A tryptophan near the start of the target chain lay on a β-strand, close to a phenylalanine from another strand, and together they offered the binder an aromatic surface edged by charged loops and a helix. The target was a 2Fe-2S ferredoxin-type domain-containing protein from Paraferrimonas, and the binder was a 125-residue nanobody. All structures and effects described here were computed, and none was confirmed by experiment.

Target sequence: MSWIYLKNHKPIFYADDNRTLLETLEDNKVESYSECRNGYCGTCRIKLVNGEVSYPDEPLSHVESDECLPCCCYPVGDVEVNIE

Starting nanobody: EVQLVESGGGLVQPGGSLRLSCAASGVTFDIVAVGWFRQAPGKGREFVATHYDDDDDYRTNYADSVKGRFTISRDNAGNSVYLQMNSLRAEDTAVYYCLFATVYGETFRGGYQYWGQGTQVTVSS

Co-folded model of the target and the binder:
Amino acid sequence: MSWIYLKNHKPIFYADDNRTLLETLEDNKVESYSECRNGYCGTCRIKLVNGEVSYPDEPLSHVESDECLPCCCYPVGDVEVNIE
Amino acid sequence: EVQLVESGGGLVQPGGSLRLSCAASGVTFDIVAVGWFRQAPGKGREFVATHYDDDDDYRTNYADSVKGRFTISRDNAGNSVYLQMNSLRAEDTAVYYCLFATVYGETFRGGYQYWGQGTQVTVSS
């Protein structure tokens, strides 16, 4: 179990319930962008400020080490993200 | 100080029902989630159910193995959480733990997790 930290939002609890980062953000009323929801287009791309995420399938979009695709990744321990 | 007390566990036959309760005291922070987890002998602690806190608009999630049989609920004051367990099976045998996840205000950058001591549920004929 872990925490998702955001800049202008209270921390979000992650229950290891097999939901993606995007689904968890949406359940906590954090607005984000996604068109494909499967890593093809990269529109869900956000800044990964701290921590790690895992991808069960390699995303088709390029992902830098300081980024993540919430629609297709999962927090590994505590993470901090920035959504602008 | 925060204290969590689980109750309602016990021995029950397959197909039976139990209702677990978890009462929290000393909670002075905003509760953002409550949940139930379980641990069978020799296994890791696994997710059972969560209730993400919001006043009138909350979200619940269930492990696939309990969906349709278990129901998480929370009282109006938010200091108690319940797990109604119906159609119990032998594989539900475990120690059940309640969880309160809290934050201190919206500007606080740390979250807290509080766990009960657990209550044993044994499903056996």

Numbering runs sequentially along each chain, without an antibody scheme. At the outset, the nanobody's CDR1 and CDR3 covered the target's Trp3 and Phe13, CDR2 reached toward its Asp27 and Lys29, and framework residues met its Met1, Ala15, Asp17 and Arg19. Each round was made on, and compared with, the best design so far, called the template.

## Round 1: CDR1 and CDR3

With p.Ala33Glu/p.Phe108Ile, the binder's predicted engagement with the target was severely impaired. Ala33 had rested against the target's Phe13, while Phe108 only grazed its Pro11. The variant could not be placed reliably, so there were no new contacts to read. A carboxylate pressed against an aromatic face would plausibly be costly, although the loss of the ring at 108 may also have mattered.

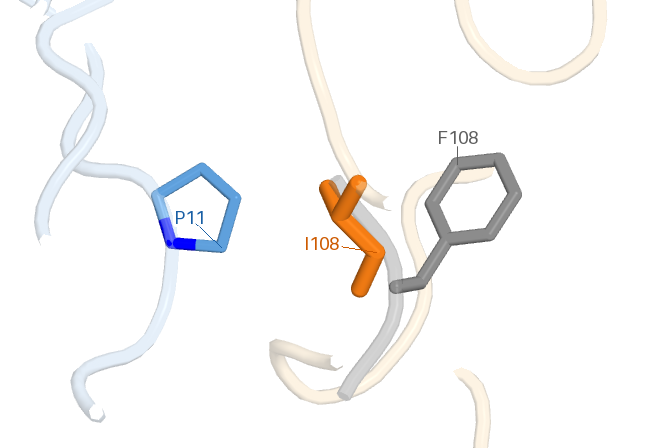
The p.Phe108Ile change near the target's Pro11, with the old side chain in gray, the new one in orange and target residues in blue. Only one of the repeated predictions is pictured each time, with dashes for its possible hydrogen bonds; the discussion ignores those that don't recur across predictions.

## Round 2: CDR2 and CDR3

Introducing p.Arg59Lys/p.Thr102Met kept the predicted affinity about where it was. Arg59 had formed a salt bridge with the target's Asp27, while sitting close to the like charge of the target's Arg19. Lysine still touched Asp27 but had neither the bridge nor the repulsion, which may have been an even trade. Met102, like the threonine, only brushed the target's Trp3. The template stayed as it was.

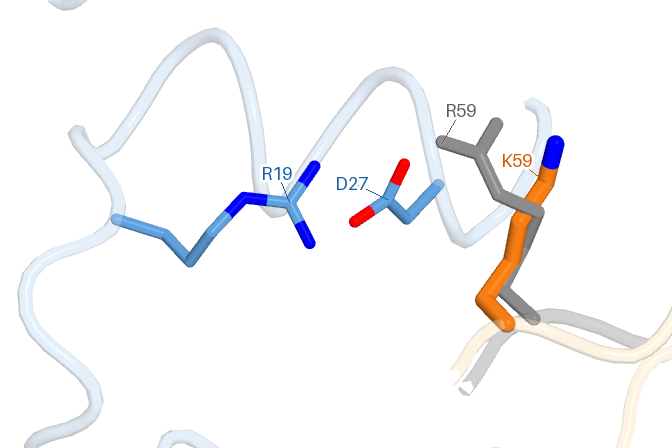
The p.Arg59Lys change beside the target's Arg19 and Asp27.

## Round 3: positions 52 and 99

The p.Tyr52Arg/p.Leu99Phe variant was predicted to be about as able to bind as the template, and was not kept. In CDR2, Tyr52 had lain against the target's Phe13 and hydrogen-bonded to its backbone, and arginine retained only the hydrogen bond. In CDR3, Phe99 took over the leucine's contact with Phe13. The tyrosine ring thus seemed dispensable, at least with a larger residue at 99.

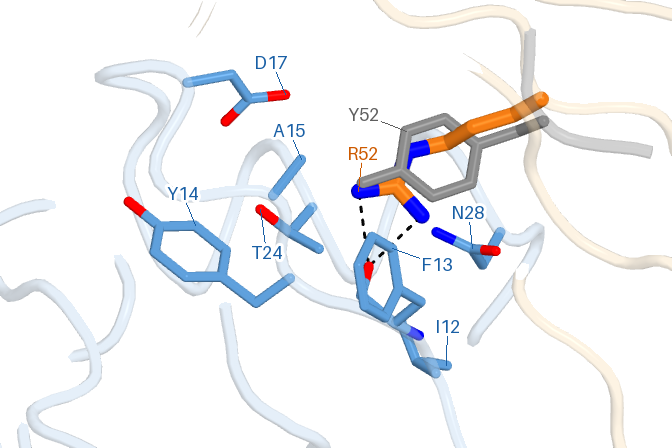
The p.Tyr52Arg change, with target residues including Phe13, Asp17 and Asn28.

## Round 4: neighbours in CDR3

When p.Gly111Asp/p.Tyr112Met was introduced, modelled binding weakened. Gly111 had lightly touched the target's Trp3, Tyr5 and Pro11. Aspartate leaned on Trp3 and hydrogen-bonded to it and to Tyr5, but also came near the target's negatively charged Asp78. Position 112 stayed at the margin of Trp3. Even a new salt bridge from the binder's Asp30 to the target's Lys10 did not compensate, perhaps because of the repulsion or the loss of glycine's backbone freedom.

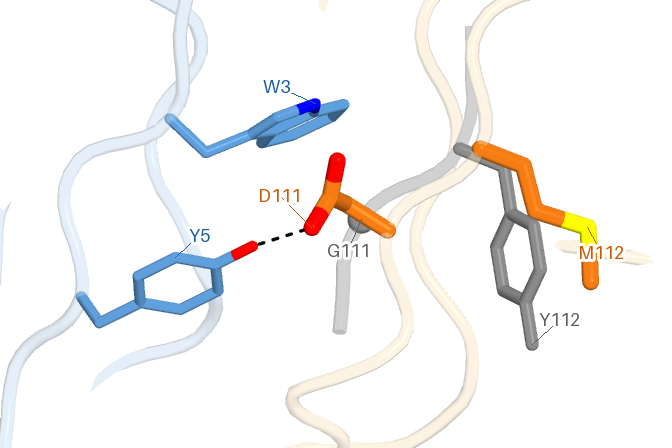
The p.Gly111Asp/p.Tyr112Met changes beside the target's Trp3 and Tyr5.

## Round 5: positions 54 and 109

Once the binder took on p.Asp54Tyr/p.Arg109Ser, its engagement was expected to be preserved. In CDR2, Asp54 gave up a salt bridge with the target's Lys29, and the tyrosine settled against Asn28 and Lys29 instead. In CDR3, Ser109 lost the arginine's faint contact with the target's Tyr5. Surface salt bridges compete with water and are often worth little, which may explain the even exchange. Neither change was retained.

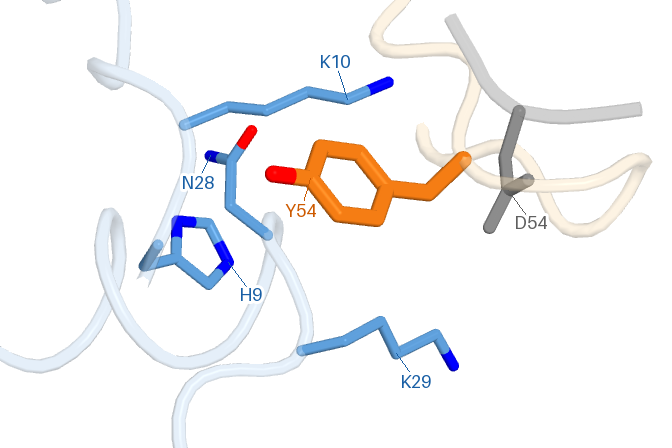
The p.Asp54Tyr change near the target's Asn28 and Lys29.

## Round 6: positions 103 and 111

Introducing p.Val103Pro/p.Gly111Leu sharply lowered the predicted affinity. Val103 had been nestled among the target's Trp3, Lys10 and Pro11, with Gly111 close to the same patch. No dependable arrangement of the complex emerged. Proline restricts the backbone and leucine demands room that glycine does not, so either could have distorted CDR3.

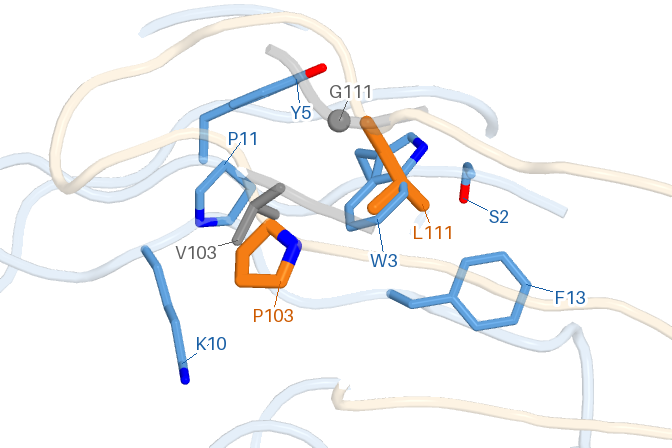
The p.Val103Pro/p.Gly111Leu variant laid onto the earlier design's pose, near the target's Trp3, Tyr5, Lys10 and Pro11.

## Round 7: positions 54 and 109 again

The p.Asp54Glu/p.Arg109Gln variant left the binder just about as able to bind, by prediction. Glutamate kept the charge but not the salt bridge, only skimming the target's Lys10, Asn28 and Lys29. Gln109 found no lasting partner. As in round 5, neither the bridge to Lys29 nor the arginine side chain appeared essential, and the starting design remained the template.

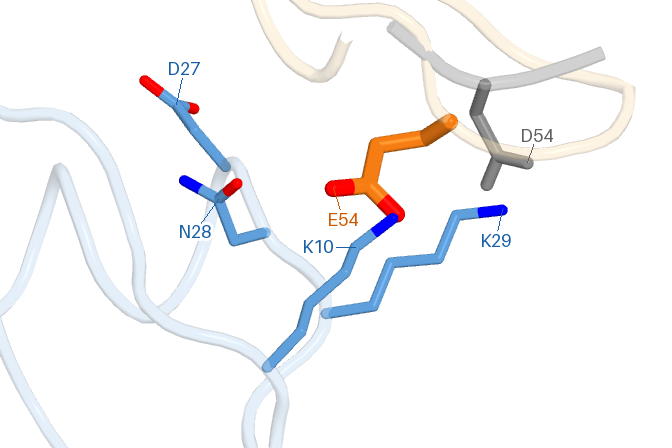
The p.Asp54Glu change near the target's Lys10, Asn28 and Lys29.

## Round 8: the middle of CDR3

With p.Thr107Ser/p.Phe108Trp in the binder, computed binding improved. Where Phe108 had scarcely reached the target's Pro11, the broader indole spread over the loop formed by His9, Lys10 and Pro11. Position 107 made no persistent contact before or after. The tryptophan was therefore the likelier source of the gain, though serine may have affected the loop's shape. Both changes entered the template.

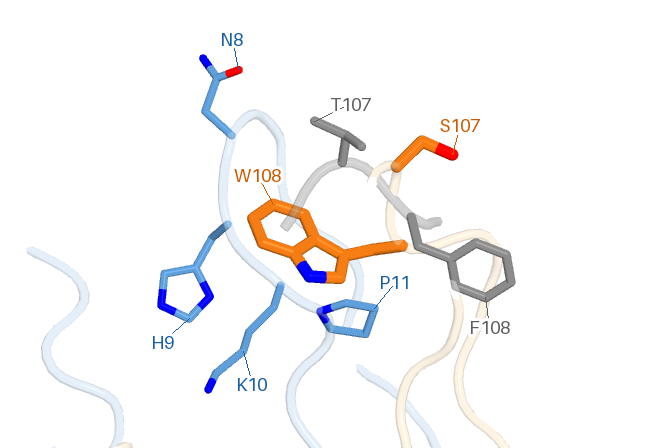
The p.Thr107Ser/p.Phe108Trp changes beside the target's Asn8, His9, Lys10 and Pro11.

## Round 9: positions 32 and 102

After the binder took on p.Val32Pro/p.Thr102Arg, its predicted engagement was badly impaired. In CDR1, Val32 had sat against the target's Trp3 and Lys10, while Thr102 lay at the fringe of Trp3. The variant had no trustworthy placement. Position 102 had accepted methionine earlier, which cast suspicion on the proline, but a charged arginine could have been disruptive too.

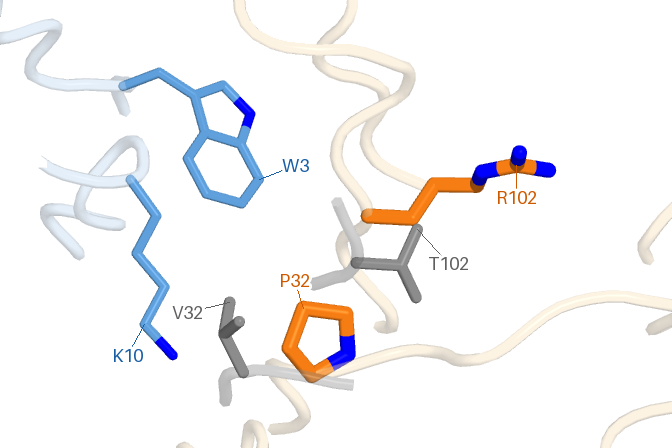
The p.Val32Pro/p.Thr102Arg changes near the target's Trp3 and Lys10.

## Round 10: positions 111 and 112

Introducing p.Gly111Phe/p.Tyr112Arg greatly lowered the expected affinity. Both original residues had made only glancing contact with the target's Trp3, and Gly111 with its Tyr5 as well, yet the variant's position on the target was left unresolved. Every replacement of Gly111 had now come with a loss, suggesting that CDR3 needed glycine's small size or flexibility there. Each had been paired with another change, however.

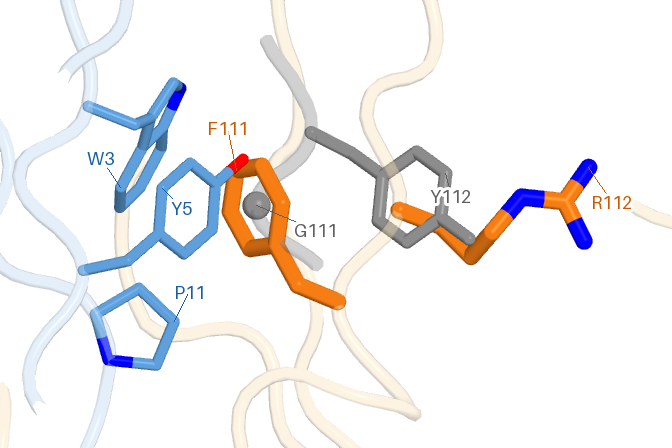
The p.Gly111Phe/p.Tyr112Arg changes near the target's Trp3, Tyr5 and Pro11.

## Round 11: a pair in CDR2

The p.Tyr52Glu/p.Asp54Leu variant was predicted to be better able to bind. Position 52 let go of the target's Phe13, and the glutamate formed a salt bridge with its Arg19 and a hydrogen bond with its Asn28. Leu54 lay against Asn28, whereas the aspartate had by then been only marginally in touch with Lys29. The binder's Asp53 also gained a backbone hydrogen bond to the target's Lys10, while its Asn61 lost a hydrogen bond to the target's Asp17. The acidic group seemed better placed at 52, where it could answer Arg19, and the pair was carried forward.

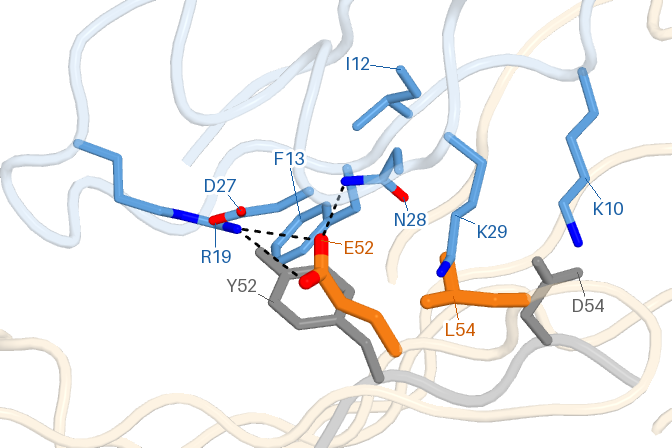
The p.Tyr52Glu/p.Asp54Leu changes among the target's Phe13, Arg19, Asn28 and Lys29.

## Round 12: positions 55 and 113

When p.Asp55Phe/p.Gln113Ile was introduced, predicted binding weakened. At the end of CDR3, isoleucine extended the glutamine's contact with the target's Phe13 to Met1 and Trp3. In CDR2, Phe55 was as peripheral to the target's Lys10 as the aspartate had been. The binder's Glu52 lost its hydrogen bond to the target's Asn28, so a disturbance of CDR2 may have outweighed the added nonpolar contact.

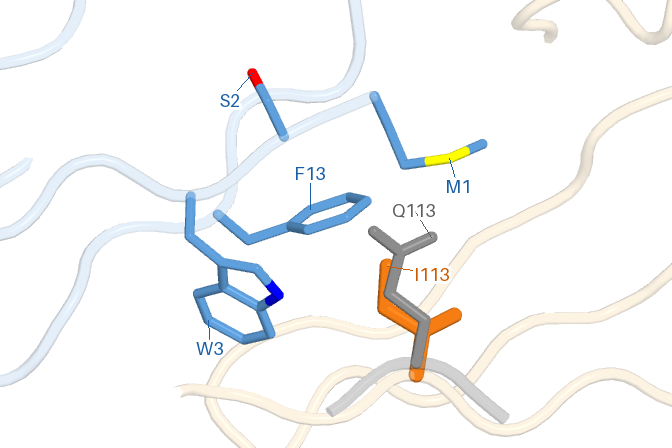
The p.Gln113Ile change beside the target's Met1, Trp3 and Phe13.

## Round 13: two valines

With p.Val32Ile/p.Val103Ala, the binder's modelled engagement was essentially preserved. Ile32 kept the valine's hold on the target's Trp3 and Lys10, and Ala103 still met its Trp3 and Pro11. Elsewhere, the binder's Asp53 gained a salt bridge to Lys10, while its Trp108 slipped off His9 and Lys10. Modest shifts in aliphatic size seemed tolerable here, and the template was unchanged.

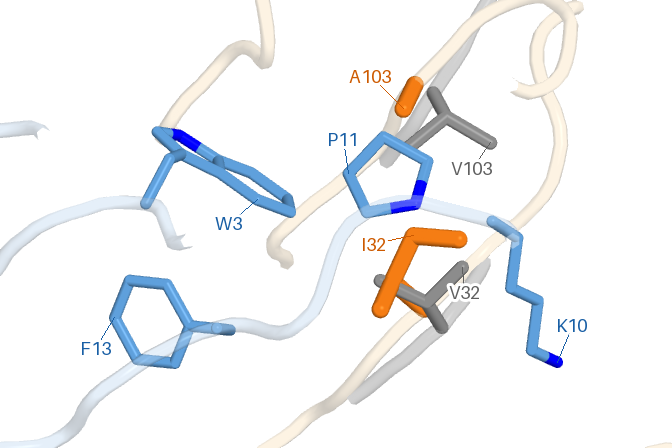
The p.Val32Ile/p.Val103Ala changes near the target's Trp3, Lys10, Pro11 and Phe13.

## Round 14: positions 52 and 54

Introducing p.Glu52Tyr/p.Leu54Tyr lowered the predicted affinity by a wide margin. Tyr52 returned to the target's Phe13, abandoning the bonds to Arg19 and Asn28, and the binder's Asp53 lost its backbone bond to the target's Lys10. Tyr54 touched the target's Asn28 and Lys29 and hydrogen-bonded to its His9, without making up the difference. Since tyrosine at 54 had been tolerated in round 5, losing Glu52 was the likelier cause, though losing the leucine may have contributed.

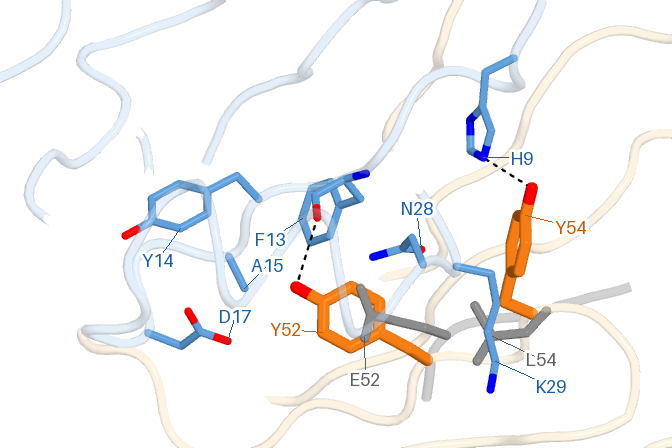
The p.Glu52Tyr/p.Leu54Tyr changes near the target's His9, Phe13, Asn28 and Lys29.

## Round 15: positions 52 and 108

The p.Glu52Met/p.Trp108Asp variant was expected to be less able to bind. Methionine rested on the target's Phe13 and could not reproduce the glutamate's polar bonds to Arg19 and Asn28. Asp108 had no stable contact where tryptophan had covered the target's His9, Lys10 and Pro11. Both losses fitted the earlier rounds, but their shares could not be separated.

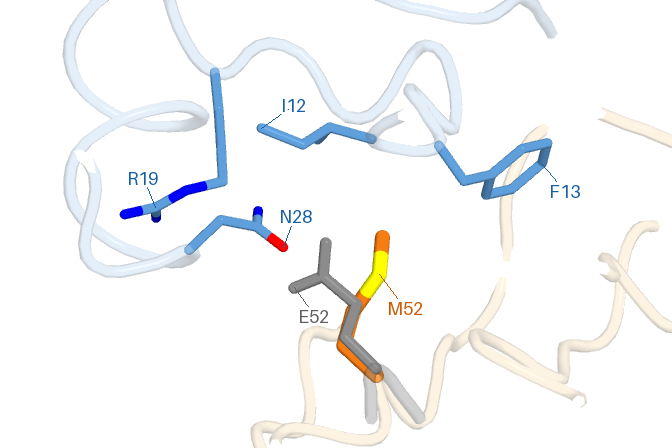
The p.Glu52Met change near the target's Phe13, Arg19 and Asn28.

## Round 16: positions 32 and 106

When p.Val32Ile/p.Glu106Trp was introduced, computed binding improved. Ile32 again met the target's Trp3 and Lys10. In CDR3, Glu106 had lacked a regular partner, whereas tryptophan lay along the target's loop from Asn8 to Pro11. The binder's Trp108 moved off His9 and Lys10 toward the target's Tyr5 and Asn50, so the two indoles covered separate patches. Ile32 had brought no evident gain in round 13, making Trp106 the more plausible contributor. Both changes were kept.

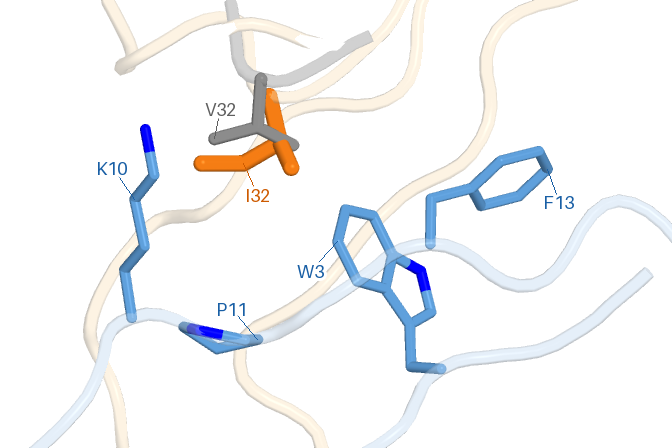
The p.Val32Ile change beside the target's Trp3, Lys10, Pro11 and Phe13.

## What the target favored

The round 16 design was the best overall, carrying p.Val32Ile/p.Tyr52Glu/p.Asp54Leu/p.Glu106Trp/p.Thr107Ser/p.Phe108Trp. It was predicted to bind far better than the start, with moderate confidence in the modelled interface.

Final nanobody: EVQLVESGGGLVQPGGSLRLSCAASGVTFDIIAVGWFRQAPGKGREFVATHEDLDDDYRTNYADSVKGRFTISRDNAGNSVYLQMNSLRAEDTAVYYCLFATVYGWSWRGGYQYWGQGTQVTVSS

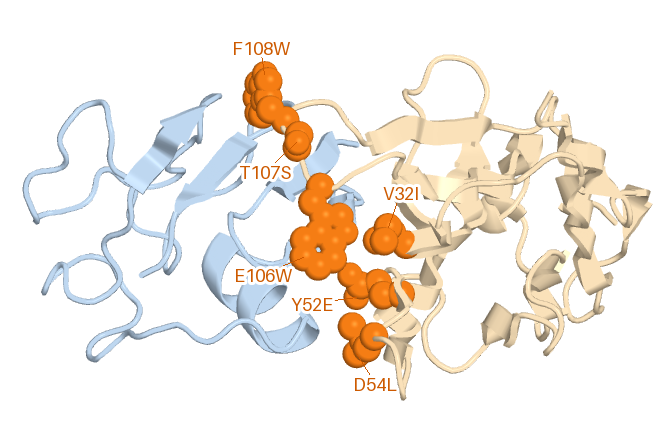
The whole final complex, with the target in pale blue, the binder in pale orange and the side chains that differ from the start as orange spheres.

The predictions favored a nonpolar core over the target's Trp3 and Phe13, supplied by the binder's Ile32, Ala33, Leu99, Ala101 and Val103, with framework Phe37, Phe47 and Trp115 covering the target's Met1 and Ala15. Beside this core they favored large aromatics in CDR3: Trp106 on the target's Asn8 to Pro11 loop, and Trp108 against its Tyr5, Asn50 and Asp78 to Glu80. The binder's backbone at 109 to 111 hydrogen-bonded to that same tyrosine, and glycine appeared the safest choice at 111.

In CDR2, the predictions favored glutamate at 52 to meet the target's Arg19 and Asn28, paired with leucine at 54, while the binder's Asp53 and Asp55 bridged to the target's Lys10. The original salt bridges to the target's Asp27 and Lys29 seemed negotiable. Although every change was tested with a partner, the results argued against proline at binder positions 32 or 103, a charge at 33, a small or acidic residue at 108, and any side chain at 111.